# Substitutions in an antibody Fv against acyl carrier protein

The target is acyl carrier protein from Planctomycetota: MASVLERVTEIVSEQLGVDKDKITPETSFVTDLGADSLDTVELVMELEEEFDINIPDDAAEKIQTVGQAVDFIEKGQGGE

The starting Fv, numbered sequentially along each chain, is: VH: QITLKESGPTLVKPTQTLTLTCTVSGFSLTYRRVHWIRQPPGKALEWLGVIRGDGRTYYNAAFMSRLTITKDNSKNQVVLTMNNMDPVDTATYYCARNASGSRFFGYWGQGTLVTVSS VL: DIQMTQSPSSLSASVGDRVTITCKASQDIKYYLAWYQQKPGKAPKLLIYDASNRYTGVPDRFSGSGYGTDFTFTISSLQPEDIATYFCQQARKYPYTFGQGTKLEIK

The predicted pose of the binder on its target:
């Protein structure tokens, strides 16, 4: 069973067209991977779909790295 | 215990509007999305659409022109509205919720058969 | 839309037999594939998700495998209560689509 980090990394790799080997928890979507605002919206939507969660706009604005996305998802998976 | 239950009319005349209500329990519509799926007799299931916790909807393009999904979070109700019903729309209609952390449907309503006939 | 094609459409097998059903996607869906069981007049039950993971409470005689476009569902030793229709579903992208089903009978 893949970890949350592994699943997020796979999605980021596919959505942004970047090798999984270049993605770490410290990787920034905008500054390291060059995501624009459309990329970021689509990334958030795909993460919501994958993990069956809701990411409010204000939380989405604070999620700037892969590790922050993982932290939010892990916290949200306990919040049913 | 997580449950979903569909309710509404079982017989609709052609051209009429179908309205079905999914009443949910054991989870919050603020946080969880709910899908509508139908199954014509003896045929494959058809995904109709989804309403997300934030109220955003996505519809199967085959139905998009006549399909609306809405909800009331405080009443635990998700509502399917489908205009201009036709005999080919005769099906069992289900509402469903994802299994936790999964894209797949772990929780289903019992389904309601809607017959479209003059 | 991604089409899901199952085979066979129906099959008969004896109690204790190994049963195999296949599902083919019209395009790459990675592991985003589930298998469901449906008995007459009942809602579907999720058996396998993400191609190979058994859902909670599902007996270990049920298994799945595959990646990409070709997927296999197996019942290792058929039981009388396994009479049902089985179908696959992709969740790689909307609209989610389903196979037409395989009706399993016990002879």
């Amino acid at each position: 069973m893949a970890s949350v980090l592994e699943r997020v990394t796979e999605i980021v790799s596919e959505q942004l067209g970047v090798d999984k080997d270049k993605i770490t928890p410290e990787t920034s979507f905008v500054t390291d991977l060059g995501a624009d605002s459309l990329d970021t919206v689509e990334l958030v939507m795909e993460l919501e779909e994958e993990f069956d969660i809701n990411i409010p706009d204000d939380a989405a604005e604070k999620i700037q790295t892969v590790g922050q996305a993982v932290d939010f998802i892990e916290k949200g998976q306990g919040g049913e | 215990q997580i449950t979903l239950k569909e309710s509404g009319p079982t017989l609709v005349k052609p051209t009429q509007t179908l309205t079905l209500t999914c009443t949910v329990s054991g989870f919050s519509l603020t946080y969880r999305r709910v899908h509508w799926i139908r199954q014509p007799p003896g045929k494959a299931l058809e995904w109709l659409g989804v309403i997300r916790g934030d109220g955003r909807t996505y519809y199967n393009a085959a139905f998009m022109s006549r399909l609306t999904i809405t909800k009331d979070n405080s009443k635990n109700q998700v509502v399917l509205t489908m205009n201009n019903m036709d005999p080919v729309d005769t099906a069992t209609y289900y509402c469903a919720r994802n299994a936790s952390g999964s894209r797949f449907f772990g929780y289903w309503g019992q389904g309601t058969l809607v017959t479209v006939s003059s | 839309d991604i089409q899901m094609t199952q085979s066979p459409s129906s099959l008969s097998a004896s109690v204790g037999d190994r049963v195999t059903i296949t599902c083919k996607a019209s395009q790459d869906i990675k592991y985003y594939l589930a298998w469901y069981q449906q008995k007459p007049g009942k809602a579907p039950k999720l058996l396998i998700y993400d191609a190979s993971n058994r859902y909670t409470g599902v007996p270990d005689r049920f298994s799945g495998s595959g990646y990409g476009t070709d997927f296999t569902f197996t019942i290792s030793s058929l039981q009388p209560e396994d009479i049902a229709t089985y179908f696959c579903q992709q969740a790689r992208k909307y609209p989610y689509t389903f196979g037409q089903g395989t009706k399993l009978e016990i002879k």

All structures, and all effects of substitutions on binding, are computed rather than measured.

## The VH loops and the target surface around Phe51 and Asp52

The first mutant, VH R32H + R52W, is predicted to weaken binding. In the parent, VH Arg32 in CDR-H1 forms salt bridges with target Asp52 and Glu80, while VH Arg52 in CDR-H2 pairs with target Glu48. The mutant cannot be placed reliably on the target. Removing positive charge from an acidic site is a plausible cause, but this pair does not separate the two substitutions.

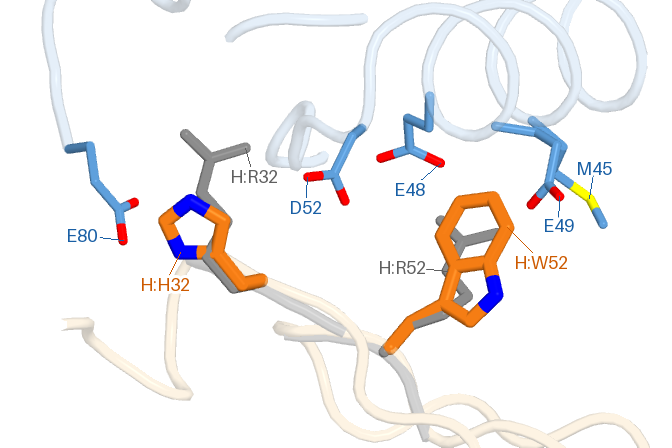
VH R32H + R52W is laid onto the parent's pose, with old side chains gray, new ones orange, and target Met45, Glu48, Glu49, Asp52 and Glu80 blue. Each close-up shows one of several predicted models, with close polar atoms joined by dashes; some don't hold up in repeat predictions, and the text doesn't count them.

VH S102G, in CDR-H3, is also expected to hurt. The serine only grazes target Glu50 and Asp52, and the mutant gives no dependable model, so contacts do not explain the loss. Glycine may leave the loop too flexible.

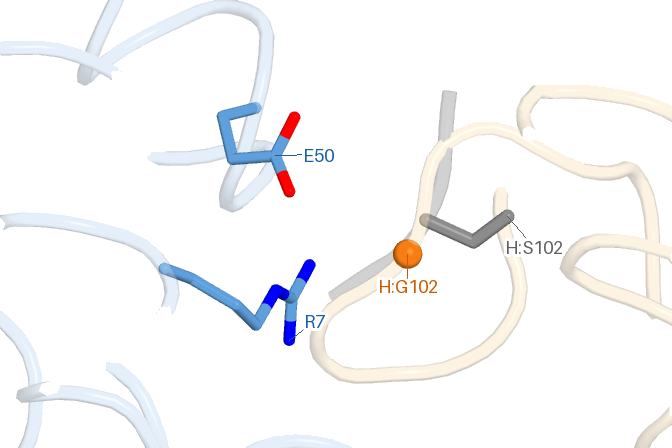
VH S102G is shown with target Arg7 and Glu50.

With VH G101K, predicted affinity falls. The parent's glycine hydrogen-bonds through its backbone to target Arg7. Where the lysine would lie is uncertain, but a positive charge near that arginine may be unwelcome, even on a largely acidic protein.

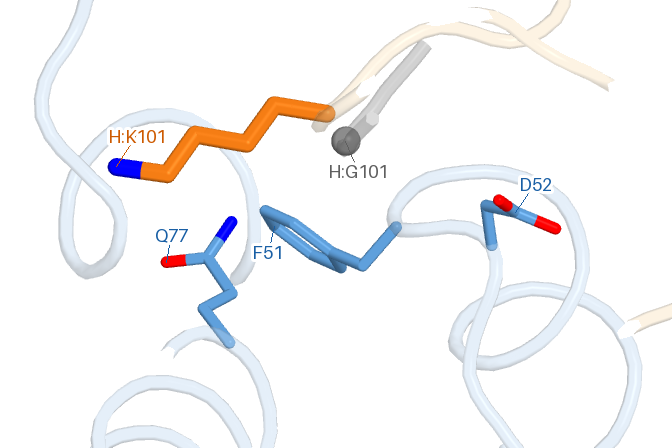
VH G101K is laid onto the parent's pose beside target Phe51, Asp52 and Gln77.

VH R97Y + N98H is predicted to be deleterious. At the base of CDR-H3, VH Arg97 makes no lasting contact with the target, whereas VH Asn98 rests against target Asp52. The mutant has no well-defined binding mode, which could reflect either a disturbed contact or a reshaped loop. The starting Fv remains the parent.

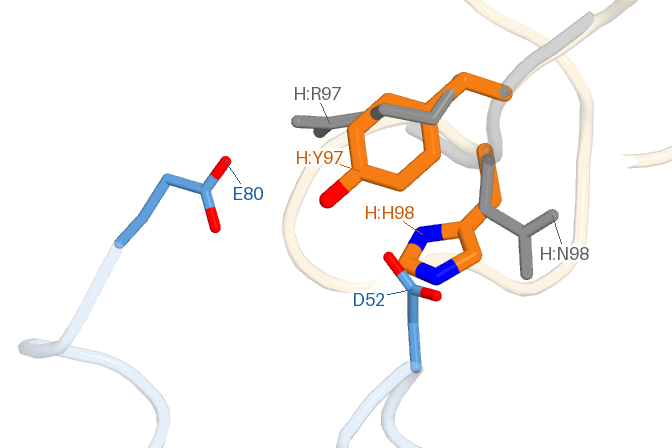
VH R97Y + N98H is laid onto the parent's pose near target Asp52 and Glu80.

VH Y31E + G101M is predicted to strengthen binding, and this mutant becomes the parent. VH Met101 keeps the backbone hydrogen bond to target Arg7 and adds packing against target Phe51 and Gln77, which glycine has no side chain to supply. VH residue 31 merely trades a glancing contact with target Glu80 for one with Asp52. Salt bridges are lost between VH Arg32 and target Asp52, and between VL Lys30 and target Glu10. The new packing may outweigh those losses, although neither substitution is tested alone.

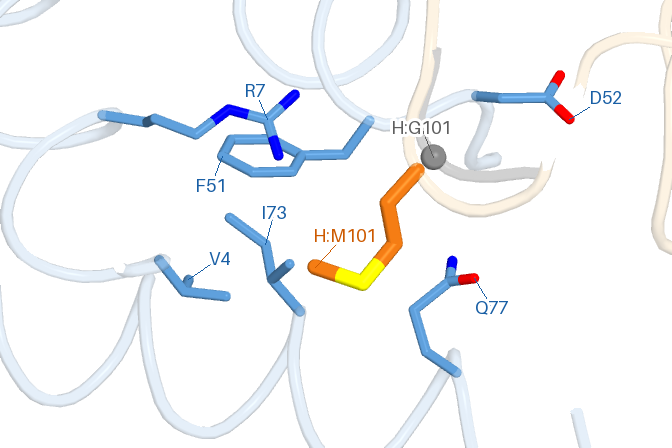
VH G101M is shown among target Val4, Arg7, Phe51, Asp52, Ile73 and Gln77.

VH R33Y + M101L is predicted to be neutral and is not kept. VH Arg33, in CDR-H1, forms salt bridges with target Glu49 and Asp52 and hydrogen-bonds to the target backbone at Glu48 and Ile53. Tyrosine gives up the charge but retains the bond to Ile53 and lies against Asp52 and Ile53. VH Leu101 nestles against target Val4, Ile73 and Gln77. New hydrogen bonds from the CDR-H1 backbone to target Asn54 may help offset lost salt bridges, including those to target Glu46 and Glu14.

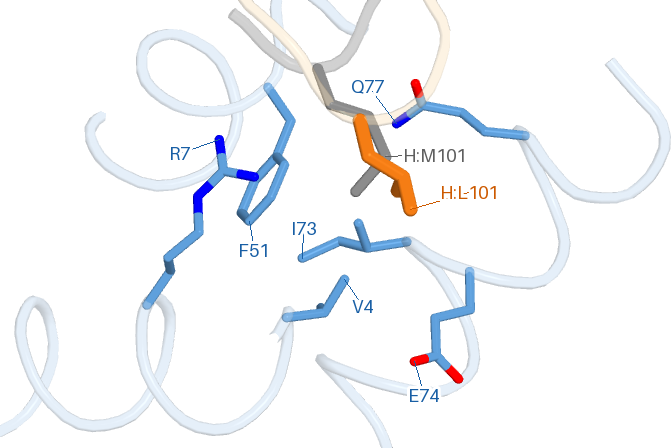
VH M101L is shown with target Val4, Arg7, Phe51, Ile73, Glu74 and Gln77.

The modelled interaction gets much weaker with VH D54L + M101L. VH Asp54, in CDR-H2, only brushes target Asn54, and the mutant yields no trustworthy complex to explain the drop. Since VH Leu101 is tolerated alongside R33Y, suspicion falls on D54L, perhaps because the aspartate supports the turn of its loop.

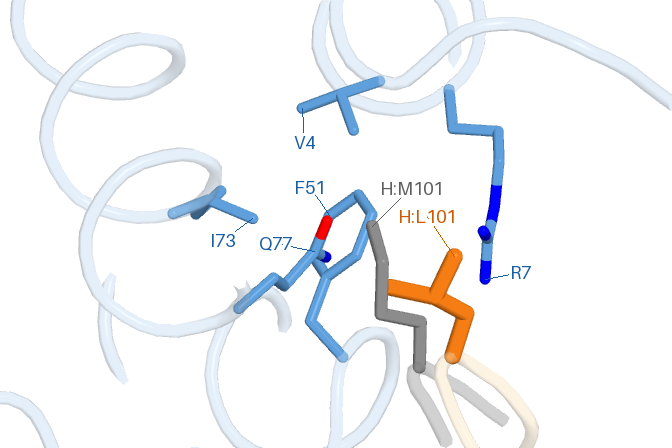
VH M101L is shown with target Val4, Arg7, Phe51, Ile73 and Gln77.

## CDR-H1 and CDR-H2 at target Glu48 and Glu49

VH R52W on its own is predicted to be beneficial and is carried forward. The salt bridge to target Glu48 gives way to packing against Glu48 and Glu49, whose methylene groups offer a surface for a broad indole ring. Nearby, VH Arg33 shifts its hydrogen bond from the backbone of target Glu48 to that of Glu49, and VH Arg56 gains a bond to target Asn54. The contrast with the first mutant suggests that VH R32H was the liability there, though the parents differ.

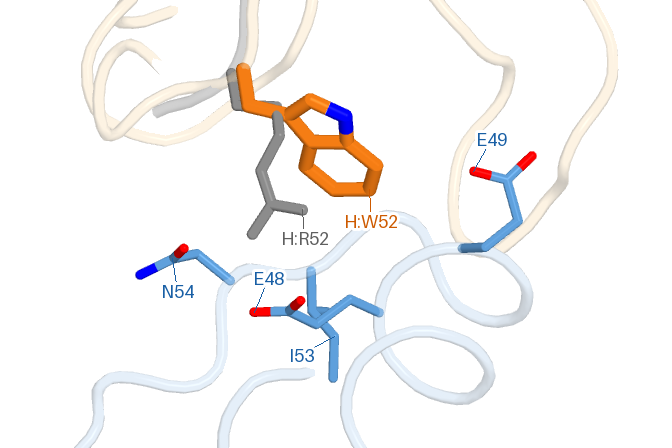
VH R52W is shown with target Glu48, Glu49, Ile53 and Asn54.

Predicted affinity falls sharply with VH R33M. Methionine still touches target Asp52 and bonds to it through its own main chain. Its side chain, however, cannot replace the arginine's salt bridges to target Glu49 and Asp52 or the hydrogen bond to the Glu49 backbone. VL Tyr94 also loses its bond to that glutamate. A long side chain alone seems insufficient here.

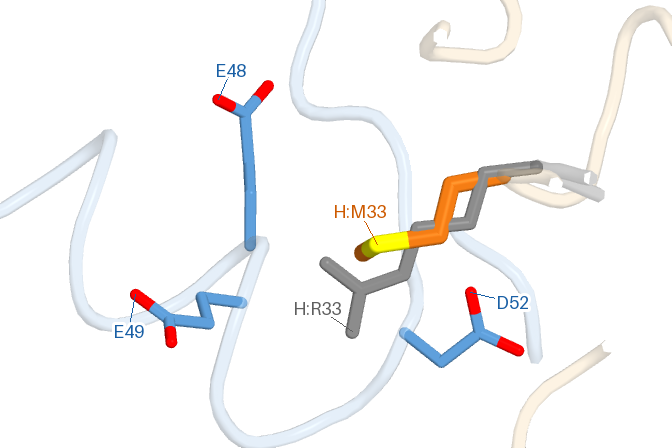
VH R33M is shown with target Glu48, Glu49 and Asp52.

VH R33H leaves predicted affinity about the same, and the parent keeps its arginine. Histidine also lacks the salt bridges, but it hydrogen-bonds to the backbone of target Glu48 while resting on Asp52. Set beside methionine, it suggests that a polar side chain able to reach the target backbone matters more at this position than charge does.

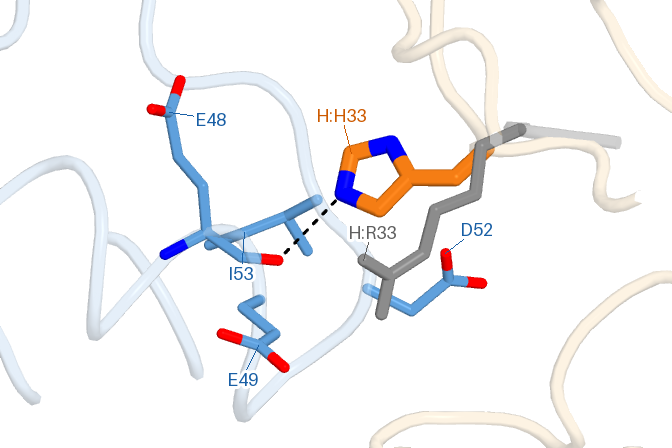
VH R33H is shown with target Glu48, Glu49, Asp52 and Ile53.

VH R33V is expected to hurt badly. No reliable bound arrangement emerges, but valine is short and nonpolar, so it presumably cannot reproduce the arginine's polar contacts with target Glu49 and Asp52.

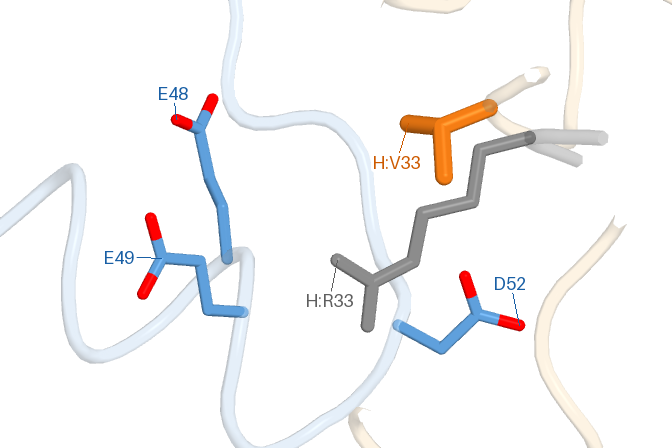
VH R33V is shown with target Glu48, Glu49 and Asp52.

## VL and VH loops around the target's acidic helices

VL Y96F, in CDR-L3, is predicted to weaken binding. Removing the hydroxyl removes a hydrogen bond to target Glu49, leaving the ring in only marginal contact. Other contacts also lapse, including VL Tyr32 against target Glu50 and VH Arg56 with target Asn54. Because the two side chains are otherwise alike, the result points to a need for a hydrogen-bond donor.

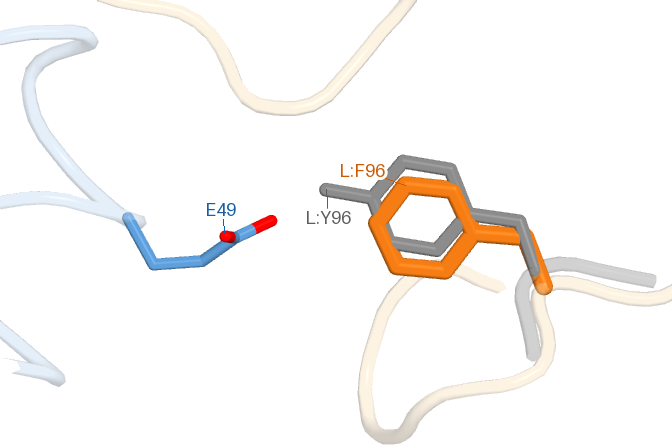
VL Y96F is shown with target Glu49.

With VL Y94R, predicted affinity rises, and the mutant becomes the parent. The tyrosine, also in CDR-L3, lies against target Glu49 and hydrogen-bonds to it, whereas arginine forms a salt bridge. A charged partner apparently suits this carboxylate well enough to outweigh the accompanying loss of hydrogen bonding and packing between VL Tyr32 and target Glu50.

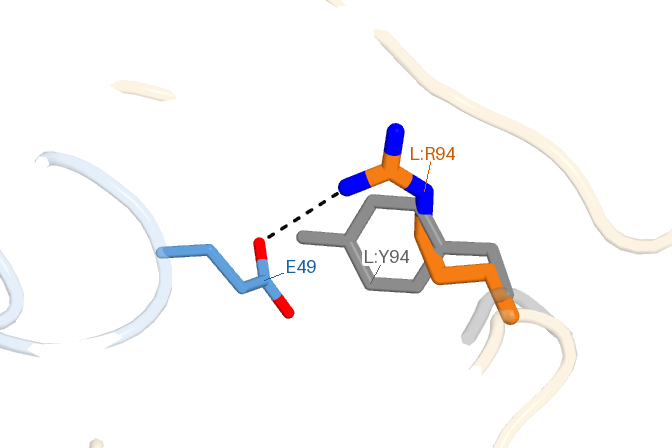
VL Y94R is shown with target Glu49.

VH R56E + VL Y32I is predicted to be strongly deleterious. In the parent, VH Arg56 in CDR-H2 pairs with target Glu48 and hydrogen-bonds to Asn54, while VL Tyr32 in CDR-L1 now only skims target Ile11 and Glu50. The mutant cannot be positioned with confidence. Reversing a charge next to Glu48 is the likelier cause, though a contribution from the VL substitution cannot be excluded.

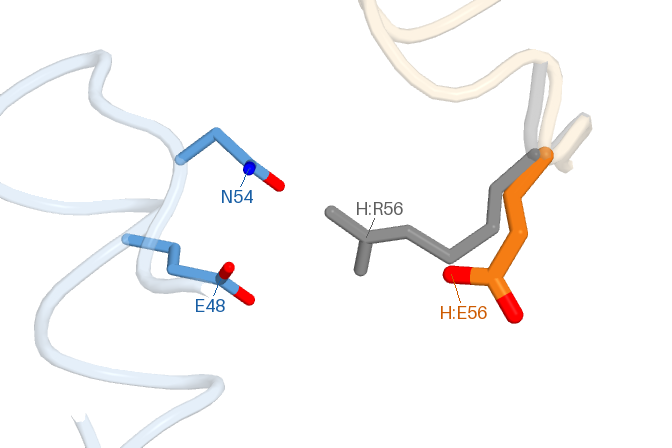
VH R56E is laid onto the parent's pose beside target Glu48 and Asn54.

VH R33F makes the modelled interaction much weaker. The ring packs against target Glu48, Asp52 and Ile53, but the arginine's salt bridges and its bond to the target backbone are gone. Renewed contact between VL Tyr32 and target Glu50 does not compensate. The tolerance of tyrosine here, albeit in an earlier parent and with a second substitution, fits the idea that hydrogen bonding counts for more than aromatic bulk.

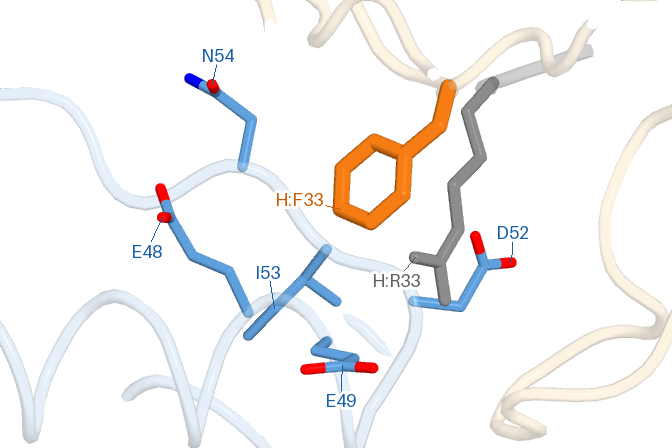
VH R33F is shown with target Glu48, Glu49, Asp52, Ile53 and Asn54.

For VH R103N + VL R92H, predicted affinity falls steeply. VH Arg103 in CDR-H3 bridges target Glu46 and Glu50 and lies along Glu49 and Glu50, and VL Arg92 in CDR-L3 pairs with target Glu14. The mutant's contacts are unresolved, but shorter, largely uncharged side chains are unlikely to preserve these ion pairs. The cost cannot be divided between the two positions.

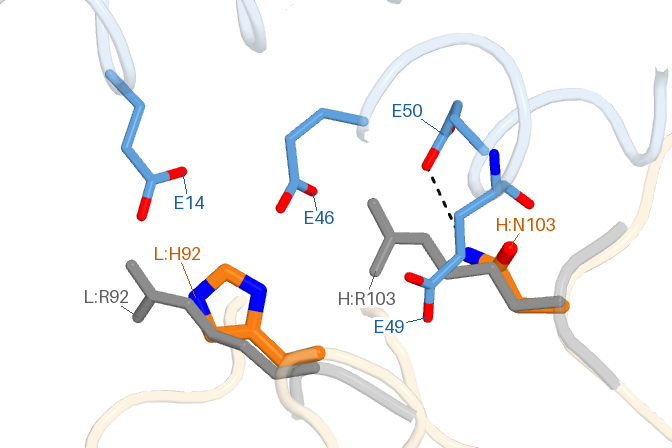
VH R103N + VL R92H is shown with target Glu14, Glu46, Glu49 and Glu50.

VL Y96R is predicted to be neutral, so the tyrosine stays. A salt bridge to target Glu49 replaces the hydrogen bond, and other contacts are unchanged. Unlike phenylalanine, arginine remains a donor. Its charge may add little because VH Arg33 and VL Arg94 already pair with the same glutamate.

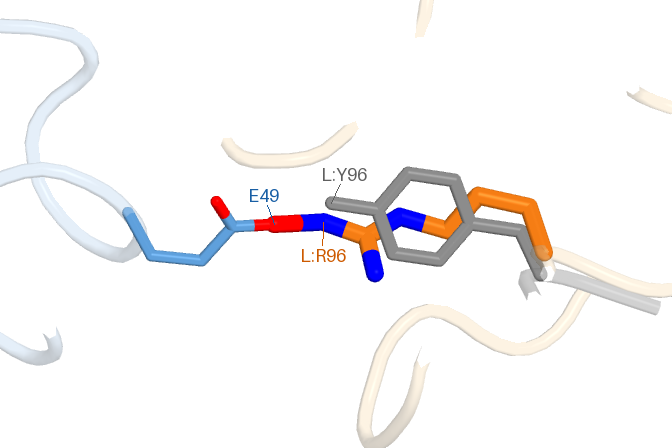
VL Y96R is shown with target Glu49.

VH S102Y + R103Y is expected to hurt severely. VH Ser102 has only slight contact with target Glu50 and Asp52, but VH Arg103 supplies salt bridges to target Glu46 and Glu50 that tyrosine cannot form. No convincing complex is obtained, so lost charge and crowding by adjacent rings both remain possible explanations.

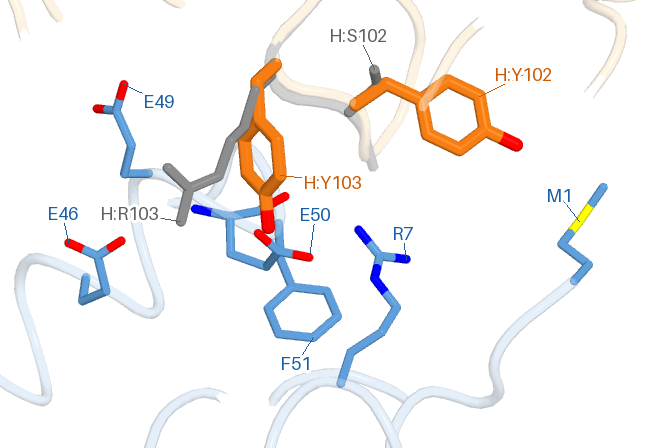
VH S102Y + R103Y is laid onto the parent's pose among target Met1, Arg7, Glu46, Glu49, Glu50 and Phe51.

## The interface as a whole

The best design of the series carries VH Y31E + R52W + G101M and VL Y94R. It is predicted to bind far more strongly than the starting Fv, and its interface is modelled with moderate confidence.

Its sequence is: VH: QITLKESGPTLVKPTQTLTLTCTVSGFSLTERRVHWIRQPPGKALEWLGVIWGDGRTYYNAAFMSRLTITKDNSKNQVVLTMNNMDPVDTATYYCARNASMSRFFGYWGQGTLVTVSS VL: DIQMTQSPSSLSASVGDRVTITCKASQDIKYYLAWYQQKPGKAPKLLIYDASNRYTGVPDRFSGSGYGTDFTFTISSLQPEDIATYFCQQARKRPYTFGQGTKLEIK

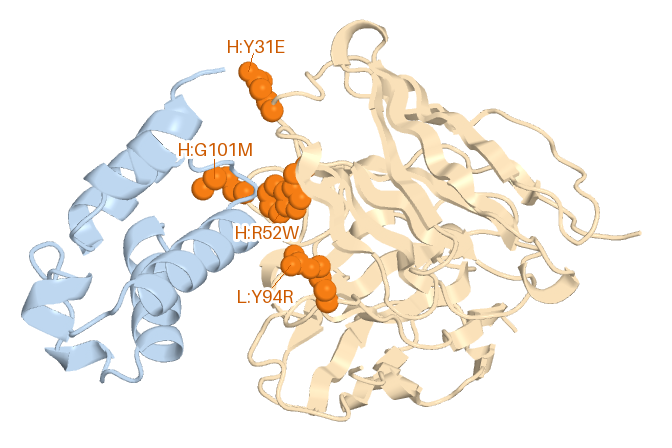
The whole complex is shown with the target pale blue, the Fv pale orange, and side chains that differ from the start as orange spheres.

The predictions favor a binder that meets this target's carboxylates with positive charges and hydrogen-bond donors. Target Glu49 is the focus, engaged by VH Arg33, VL Arg94 and a donor at VL 96, where tyrosine and arginine both serve. VH 33 appears to need a side chain that bonds to the target backbone, as arginine and histidine do. Around this center, VH Arg103 pairs with target Glu46 and Glu50, VH Arg56 with Glu48, VL Arg92 with Glu14, and VL Lys30 with Glu10 and Glu14, although none of these is tested in isolation.

Elsewhere the models favor packing over charge. Tryptophan is preferred to arginine at VH 52, against target Glu48. Methionine at VH 101, introduced together with VH Glu31, covers target Phe51 and Gln77, whereas lysine at that position is disfavored. The predictions also argue against nonpolar side chains at VH 33, phenylalanine at VL 96, glycine at VH 102, and combinations that remove the charge at VH 103 or reverse it at VH 56.